# Mutating a nanobody against an HxlR family regulator

The nanobody covered a largely helical surface on a bacterial HxlR family transcriptional regulator, running from a histidine-rich edge across a hydrophobic patch to a pair of arginines. All structures and binding effects here were computed predictions, not measurements.

Target sequence: MCRPPAVVVLSELPGRPCSIAAALEVVGDRWALLAVREVHLGAHRFSDVLAGTGAPRDRLAARLKDLVAAGVLERRPYQDAPPRSDHHLTEAGRELVPVLAALRTWGRRWAVEDEDASTG

Starting nanobody, numbered sequentially rather than by an antibody scheme: DVQLVESGGGLVQPGGSLRLSCAYSGSTSGIIFMDWYRQAPGKERELVAGIFMSSSDYADSTNYADSVKGRFTISRDSAKNTVYLQMNSLKPEDTAVYYCNAEVDRGKRYYDYWGQGTQVTVSS

The predicted pose of the binder on its target:
């Protein structure tokens, strides 16, 4: 699924209008990026993404809706009776995976306390 | 528990190549990252290359330290439970003990496993 045009209007952003700020309007909520992580790892149904993120249910539902509207995720039917759909990465969503990897590298060095030096 | 065993290190001349292997075994479900780190004497351990693993639905994402881009390639063979580091155009500054690392997420718990390391020495 192609991303919609004009997802973020740069002139309407507060402060310096830049593409970093525009990206954060789409994925600047922690649950947004964690949902992308879970889908990358193979979680496609709402309940699996919910379990993997640990997000509050209503917060995750809103984030998934926003990610679909922004063209980061798409819903795909997987069952006709009863109709059911799950979430998959679009091309735009797959391009966020290297961003998650960079965030993990930073977090591992600067945000995680080293508590197990003896694990072999 | 996840066990990691590195192999393939050794002595090589500048400009040479080596291929490191990291075999992983045990309770390997939930591995989300496999990385190579290295540590030269008197220095901090540093990330060399990493794989952000995916399910079979998507391609893995790979990343590299700037100092090895274009020379090193990380890859994996899921059938053999092995991650590789192909090291080409080796330089004396690549001399270090190379460690394999696996990050495993089991819901509310974070697990971090390390191999014992393999020595790479680049010298004429």
């Amino acid at each position: 699924m192609c991303r919609p045009p004009a997802v973020v209007v740069l002139s309407e952003l507060p402060g310096r209008p830049c593409s970093i700020a525009a990206a954060l309007e789409v994925v600047g909520d922690r649950w947004a990026l964690l949902a992308v992580r879970e889908v990358h790892l193979g979680a496609h149904r709402f309940s699996d993404v919910l379990a993997g993120t640990g997000a509050p249910r209503d917060r995750l539902a809103a984030r998934l809706k926003d990610l679909v509207a922004a063209g980061v995720l798409e819903r795909r039917p997987y069952q006709d009776a009863p109709p059911r759909s799950d979430h998959h990465l679009t091309e735009a969503g797959r391009e966020l995976v290297p961003v998650l990897a960079a965030l993990r590298t930073w977090g591992r060095r600067w945000a995680v306390e080293d508590e197990d030096a003896s694990t072999g | 528990d996840v066990q990691l065993v590195e192999s393939g290190g050794g002595l090589v001349q500048p400009g040479g190549s080596l291929r490191l292997s990291c075999a992983y075994s045990g309770s390997t479900s939930g591995i989300i990252f496999m990385d190579w780190y290295r540590q030269a004497p008197g220095k901090e351990r540093e990330l060399v290359a990493g794989i952000f693993m995916s399910s079979s639905d998507y391609a893995d994402s790979t990343n590299y330290a700037d100092s090895v881009k274009g020379r090193f390639t990380i890859s994996r063979d899921s059938a053999k439970n092995t991650v590789y580091l192909q090291m080409n155009s080796l330089k004396p500054e690549d001399t270090a003990v190379y460690y394999c690392n696996a990050e495993v997420d089991r819901g509310k718990r974070y697990y971090d496993y390390w191999g014992q390391g393999t020595q790479v020495t680049v010298s004429s």

The binder's CDR2 wrapped around target His40. Its Phe52 lay against target Val97, Leu100 and Ala101, while its Tyr58 nestled among target Val39, His40, His44, Leu89 and Arg94. Binder Asp35, Glu103 and Asp112 formed salt bridges with the target's arginine pair, Arg104 and Arg108. Each variant was made from the best design so far, the template.

## S54V and Y58D

The predicted affinity with S54V and Y58D trailed the template's by a wide margin. Binder Ser54 had hydrogen-bonded to the backbone of target His40, and binder Tyr58 to target His88 and the Leu89 backbone. The variant could not be placed reliably. Trading a well-packed ring for a short carboxylate seemed costly, though the valine may have contributed.

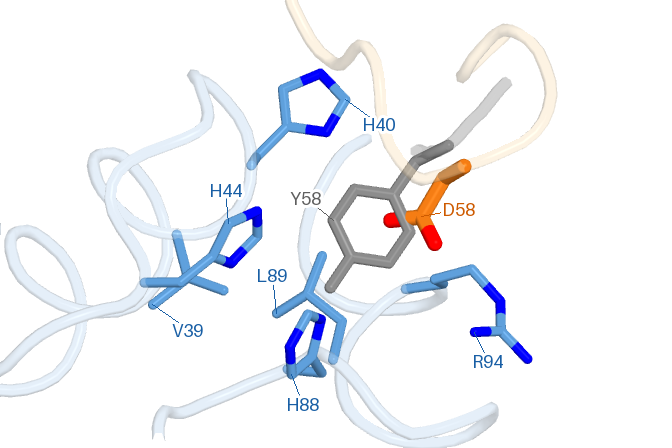
Y58D beside target Val39, His40, His44, His88, Leu89 and Arg94, with the old side chain gray, the new one orange and target residues blue. In every panel, a dashed line is a polar contact in that particular model; the description keeps to bonds found in a majority of the models.

## S54G and D105V

For S54G with D105V, the computed verdict on binding was favorable. Binder Gly54 bonded to target His40 through its backbone, while CDR3 position 105 made no lasting contact before or after. Glycine may have eased the CDR2 turn, but binder Phe52 and Tyr58 each lost a hydrogen bond, so the contacts did not explain the gain. Both mutations were kept.

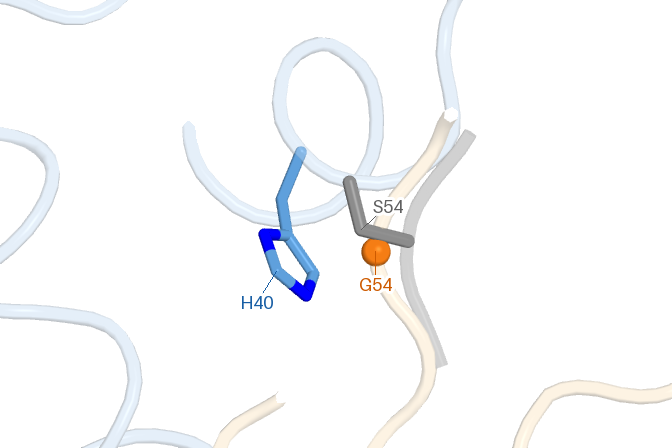
S54G beside target His40.

## S55T and A59H

Checked in silico, S55T with A59H looked like a downgrade. Binder Ser55 had shared a main-chain hydrogen bond with target His40; threonine lost it and rested against target Leu41 and Gly42, perhaps because its branched side chain disfavored the loop's shape. Binder position 59 only grazed His40 either way.

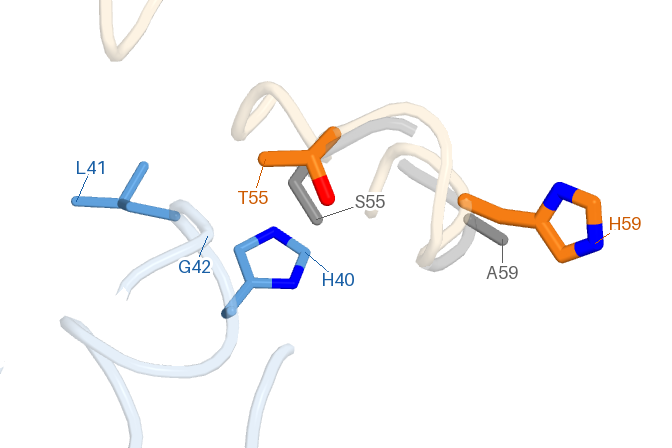
S55T and A59H near target His40, Leu41 and Gly42.

## F52T, D57H and Y58F

With F52T, D57H and Y58F, the nanobody ranked far below the template in predicted binding. No dependable pose emerged. The mutations removed the ring covering the hydrophobic patch, the carboxylate bonded to target His44 and the hydroxyl that probably held the backbone of target Leu89. Their costs could not be separated.

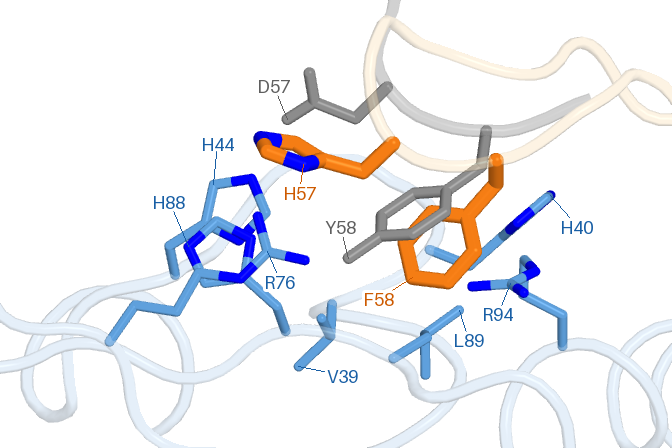
Y58F and D57H laid onto the template's pose, near target Val39, His40, His44, Arg76, His88, Leu89 and Arg94.

## F33G

Once F33G was applied, modelled binding went up. In CDR1, Phe33 had leaned on target Arg104, which glycine hardly reached. Binder Phe52 now packed against that arginine, and binder Asn63 gained a hydrogen bond to target Thr105, suggesting that the old ring had obstructed a closer fit. Gly33 joined the template.

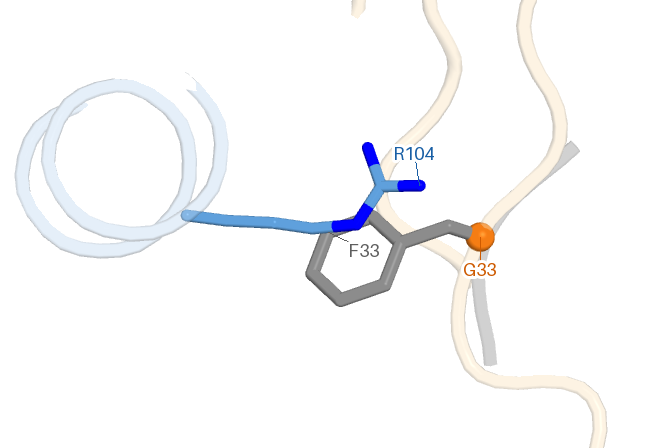
F33G beside target Arg104.

## G33F, M53E and V105S

When G33F, M53E and V105S were introduced, predicted binding weakened. Binder Phe33 returned to target Arg104, and the contacts gained with glycine disappeared. Binder Glu53 kept the backbone bond to target His40, and position 105 still had no stable partner. The restored ring was the likeliest cause, though it did not come alone.

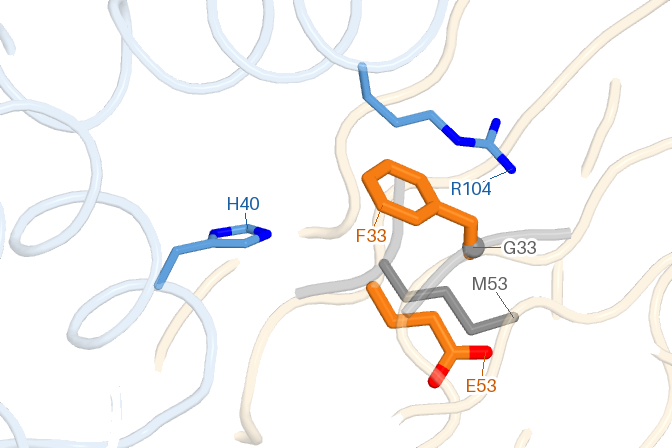
M53E and G33F with target His40 and Arg104.

## E103F, R109Y and D112S

The computed affinity conferred by E103F, R109Y and D112S fell short of the template's. In CDR3, Phe103 still lay against target Arg108 but could not replace the salt bridge to Arg104, and Ser112 gave up the bridge to Arg108. Binder position 109 stayed unengaged. Removing both acids probably left the arginines poorly compensated.

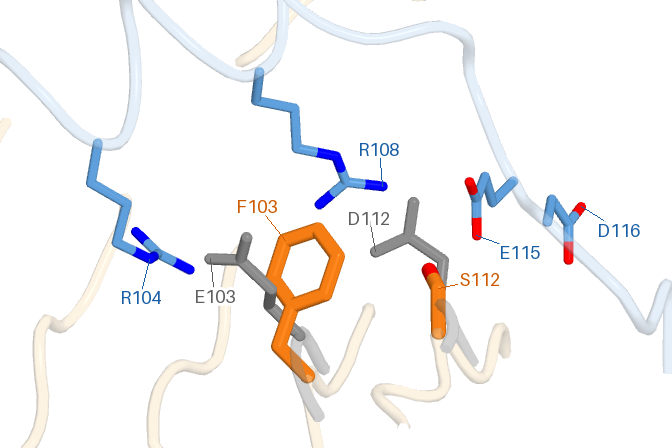
D112S and E103F near target Arg104, Arg108, Glu115 and Asp116.

## G33Y and F52Y

For G33Y with F52Y, the predicted verdict was strongly unfavorable. Binder Gly33 and Phe52 had both bordered target Arg104, but the variant had no convincing placement. Plausibly, a ring at 33 brought back the crowding while a hydroxyl at 52 suited the hydrophobic patch poorly.

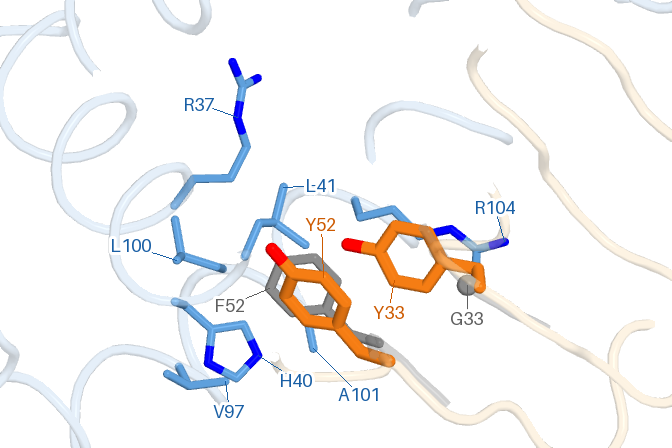
F52Y and G33Y near target Arg37, His40, Leu41, Val97, Leu100, Ala101 and Arg104.

## I51D

In silico, I51D looked like a severe downgrade. Either residue only brushed target Arg104, yet the pose shifted, and CDR2 lost packing against target Val97 and hydrogen bonds to His40 and His44. This isoleucine usually faces a nanobody's core, so a charge there may have unsettled the base of the loop.

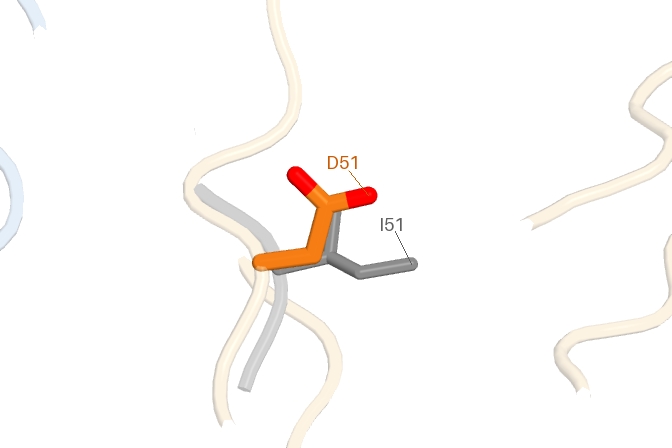
I51D, with no target residue near enough to draw.

## D35T and Y110Q

With D35T and Y110Q, the nanobody ranked below the template as a predicted binder. Its Asp35 had bridged both target Arg104 and Arg108, whereas threonine scarcely reached Arg104. Its Tyr110 had rested on target Val112, whereas glutamine merely skimmed Arg108. Lost charge pairing, lost packing or both could have been responsible.

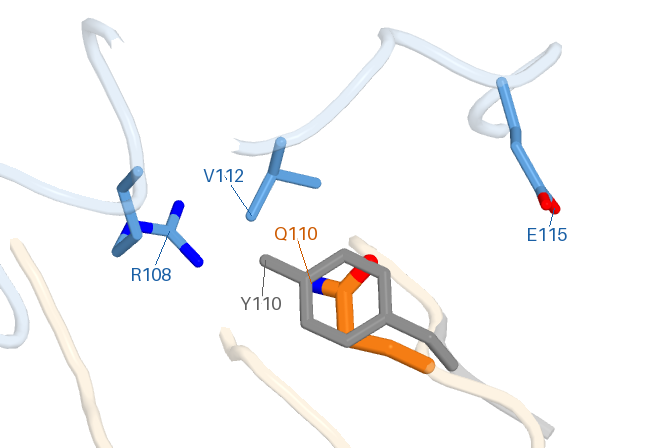
Y110Q near target Arg108, Val112 and Glu115.

## Y111L

With Y111L applied, computed binding stayed about flat. Neither side chain at this CDR3 position held a persistent target contact, which probably explained the indifference. The template kept its tyrosine.

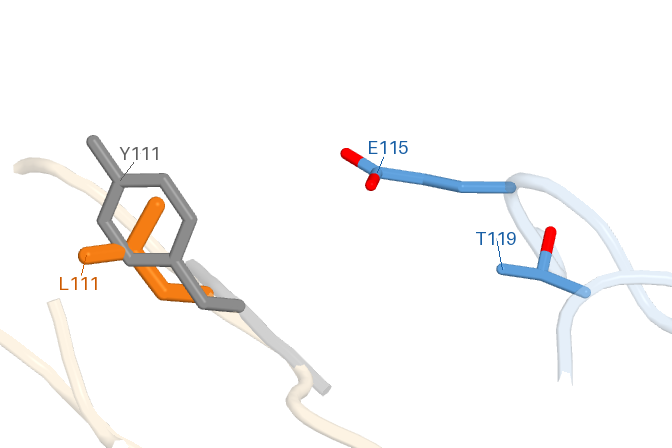
Y111L with target Glu115 and Thr119.

## F52L and R109Y

Introducing F52L and R109Y weakened modelled binding. Binder Leu52 still met target Leu100 and Ala101 but no longer packed against His40, Val97 or Arg104, while binder position 109 again found no steady partner. Hydrophobicity alone seemed insufficient without the ring's breadth.

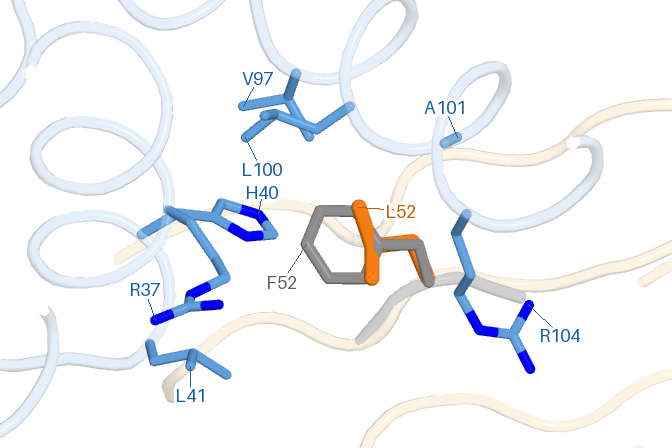
F52L near target Arg37, His40, Leu41, Val97, Leu100, Ala101 and Arg104.

## M53A and Y113P

The predicted affinity with M53A and Y113P exceeded the template's. Binder Ala53 retained the backbone bond to target His40, and CDR3 position 113 had no regular contact in either form. Hydrogen bonding from binder Gly54 and Ser55 to His40 rearranged, but nothing in the contacts clearly accounted for the improvement. Both mutations were carried forward.

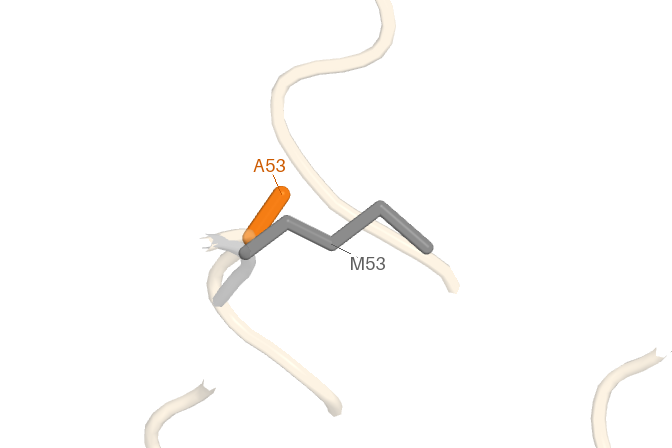
M53A, with no target residue near enough to draw.

## T28I and D112T

For T28I with D112T, the computed verdict was neutral. Binder position 28 remained uninvolved, while Thr112 lost the salt bridge to target Arg108 and only grazed it and Glu115. That bridge therefore appeared dispensable with binder Asp35 and Glu103 still present. The template was unchanged.

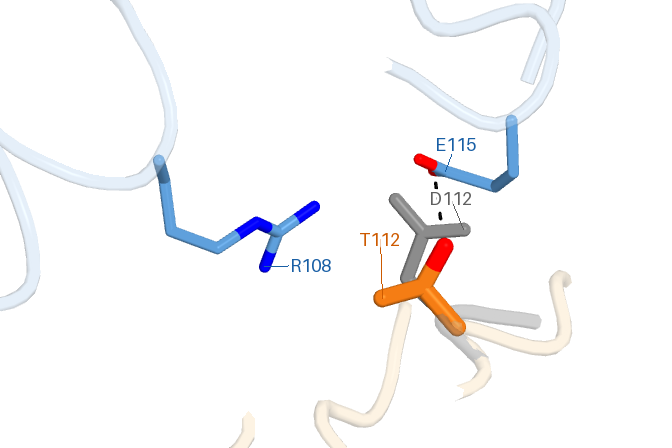
D112T near target Arg108 and Glu115.

## F52H and E103Y

Assessed computationally, F52H with E103Y looked like a major downgrade. The mutations put a more polar ring where the binder had covered the hydrophobic patch and removed a salt bridge to target Arg104. Both were plausible liabilities, but the pose was too uncertain to interpret.

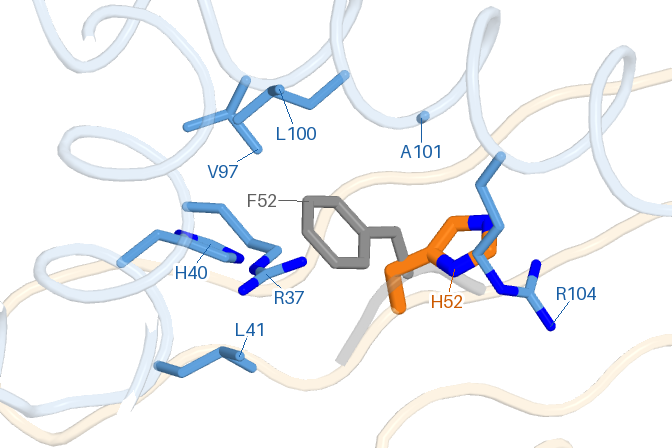
F52H laid onto the template's pose, near target Arg37, His40, Leu41, Val97, Leu100, Ala101 and Arg104.

## A53R, D57E and D112L

With A53R, D57E and D112L, the nanobody ranked above the template in predicted binding. Binder Arg53 kept the backbone bond to target His40. The longer acid at 57 left target His44 for a salt bridge with Arg76 and a hydrogen bond to His88. Binder Leu112 traded a salt bridge for packing against target Arg108 and Asp116, perhaps also easing repulsion from the target's acidic tail, and framework Tyr37 regained a hydrogen bond to Arg108. All three mutations were kept, though none could be credited alone.

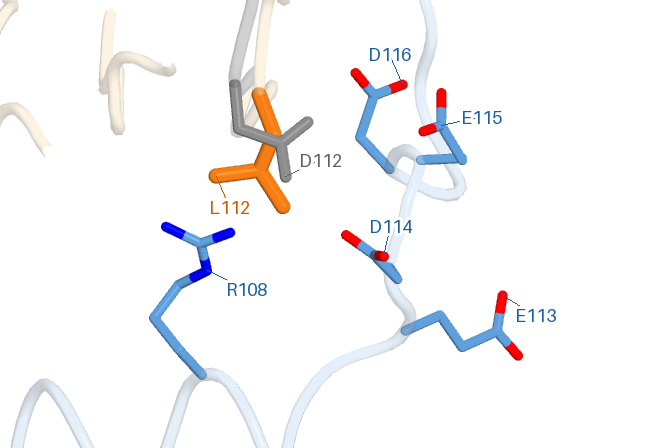
D112L near target Arg108, Glu113, Asp114, Glu115 and Asp116.

## The resulting design

The best design carried F33G, M53R, S54G, D57E, D105V, D112L and Y113P. Its interface was modelled with confidence, and its predicted binding was far better than the starting nanobody's.

Final sequence: DVQLVESGGGLVQPGGSLRLSCAYSGSTSGIIGMDWYRQAPGKERELVAGIFRGSSEYADSTNYADSVKGRFTISRDSAKNTVYLQMNSLKPEDTAVYYCNAEVVRGKRYYLPWGQGTQVTVSS

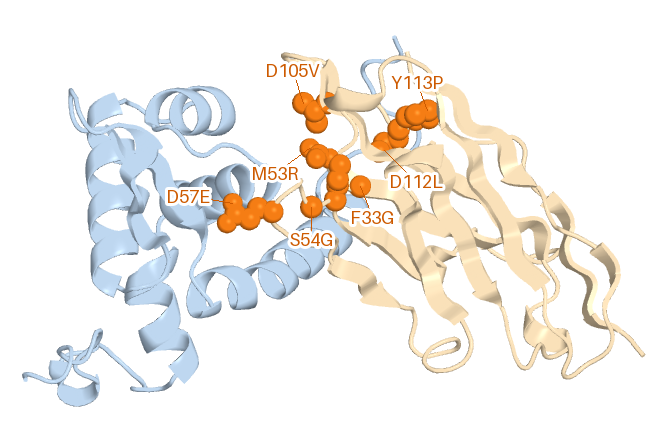
The final complex, with the target pale blue, the binder pale orange and side chains that differ from the start as orange spheres.

## What the target wanted

The predictions favored an interface built on two binder aromatics: Phe52 across the hydrophobic patch and Tyr58 at the histidine-rich edge. Every variant replacing either fared worse, although always alongside other mutations. Binder positions 53 to 55 held target His40 mainly through backbone atoms, so loop shape seemed to matter more than the side chain at 53. The best design had glycine at 54, serine at 55 and an acid at 57 long enough to reach target Arg76.

Opposite target Arg104 and Arg108, the predictions favored acids at binder positions 35 and 103, supported by hydrogen bonds from binder Tyr37 and Asn101. Nearby, binder Tyr110 supplied packing, and position 112 could be hydrophobic. The clearest things to avoid, each shown by a single mutation, were a bulky ring in place of glycine at binder position 33 and an acid in place of binder Ile51.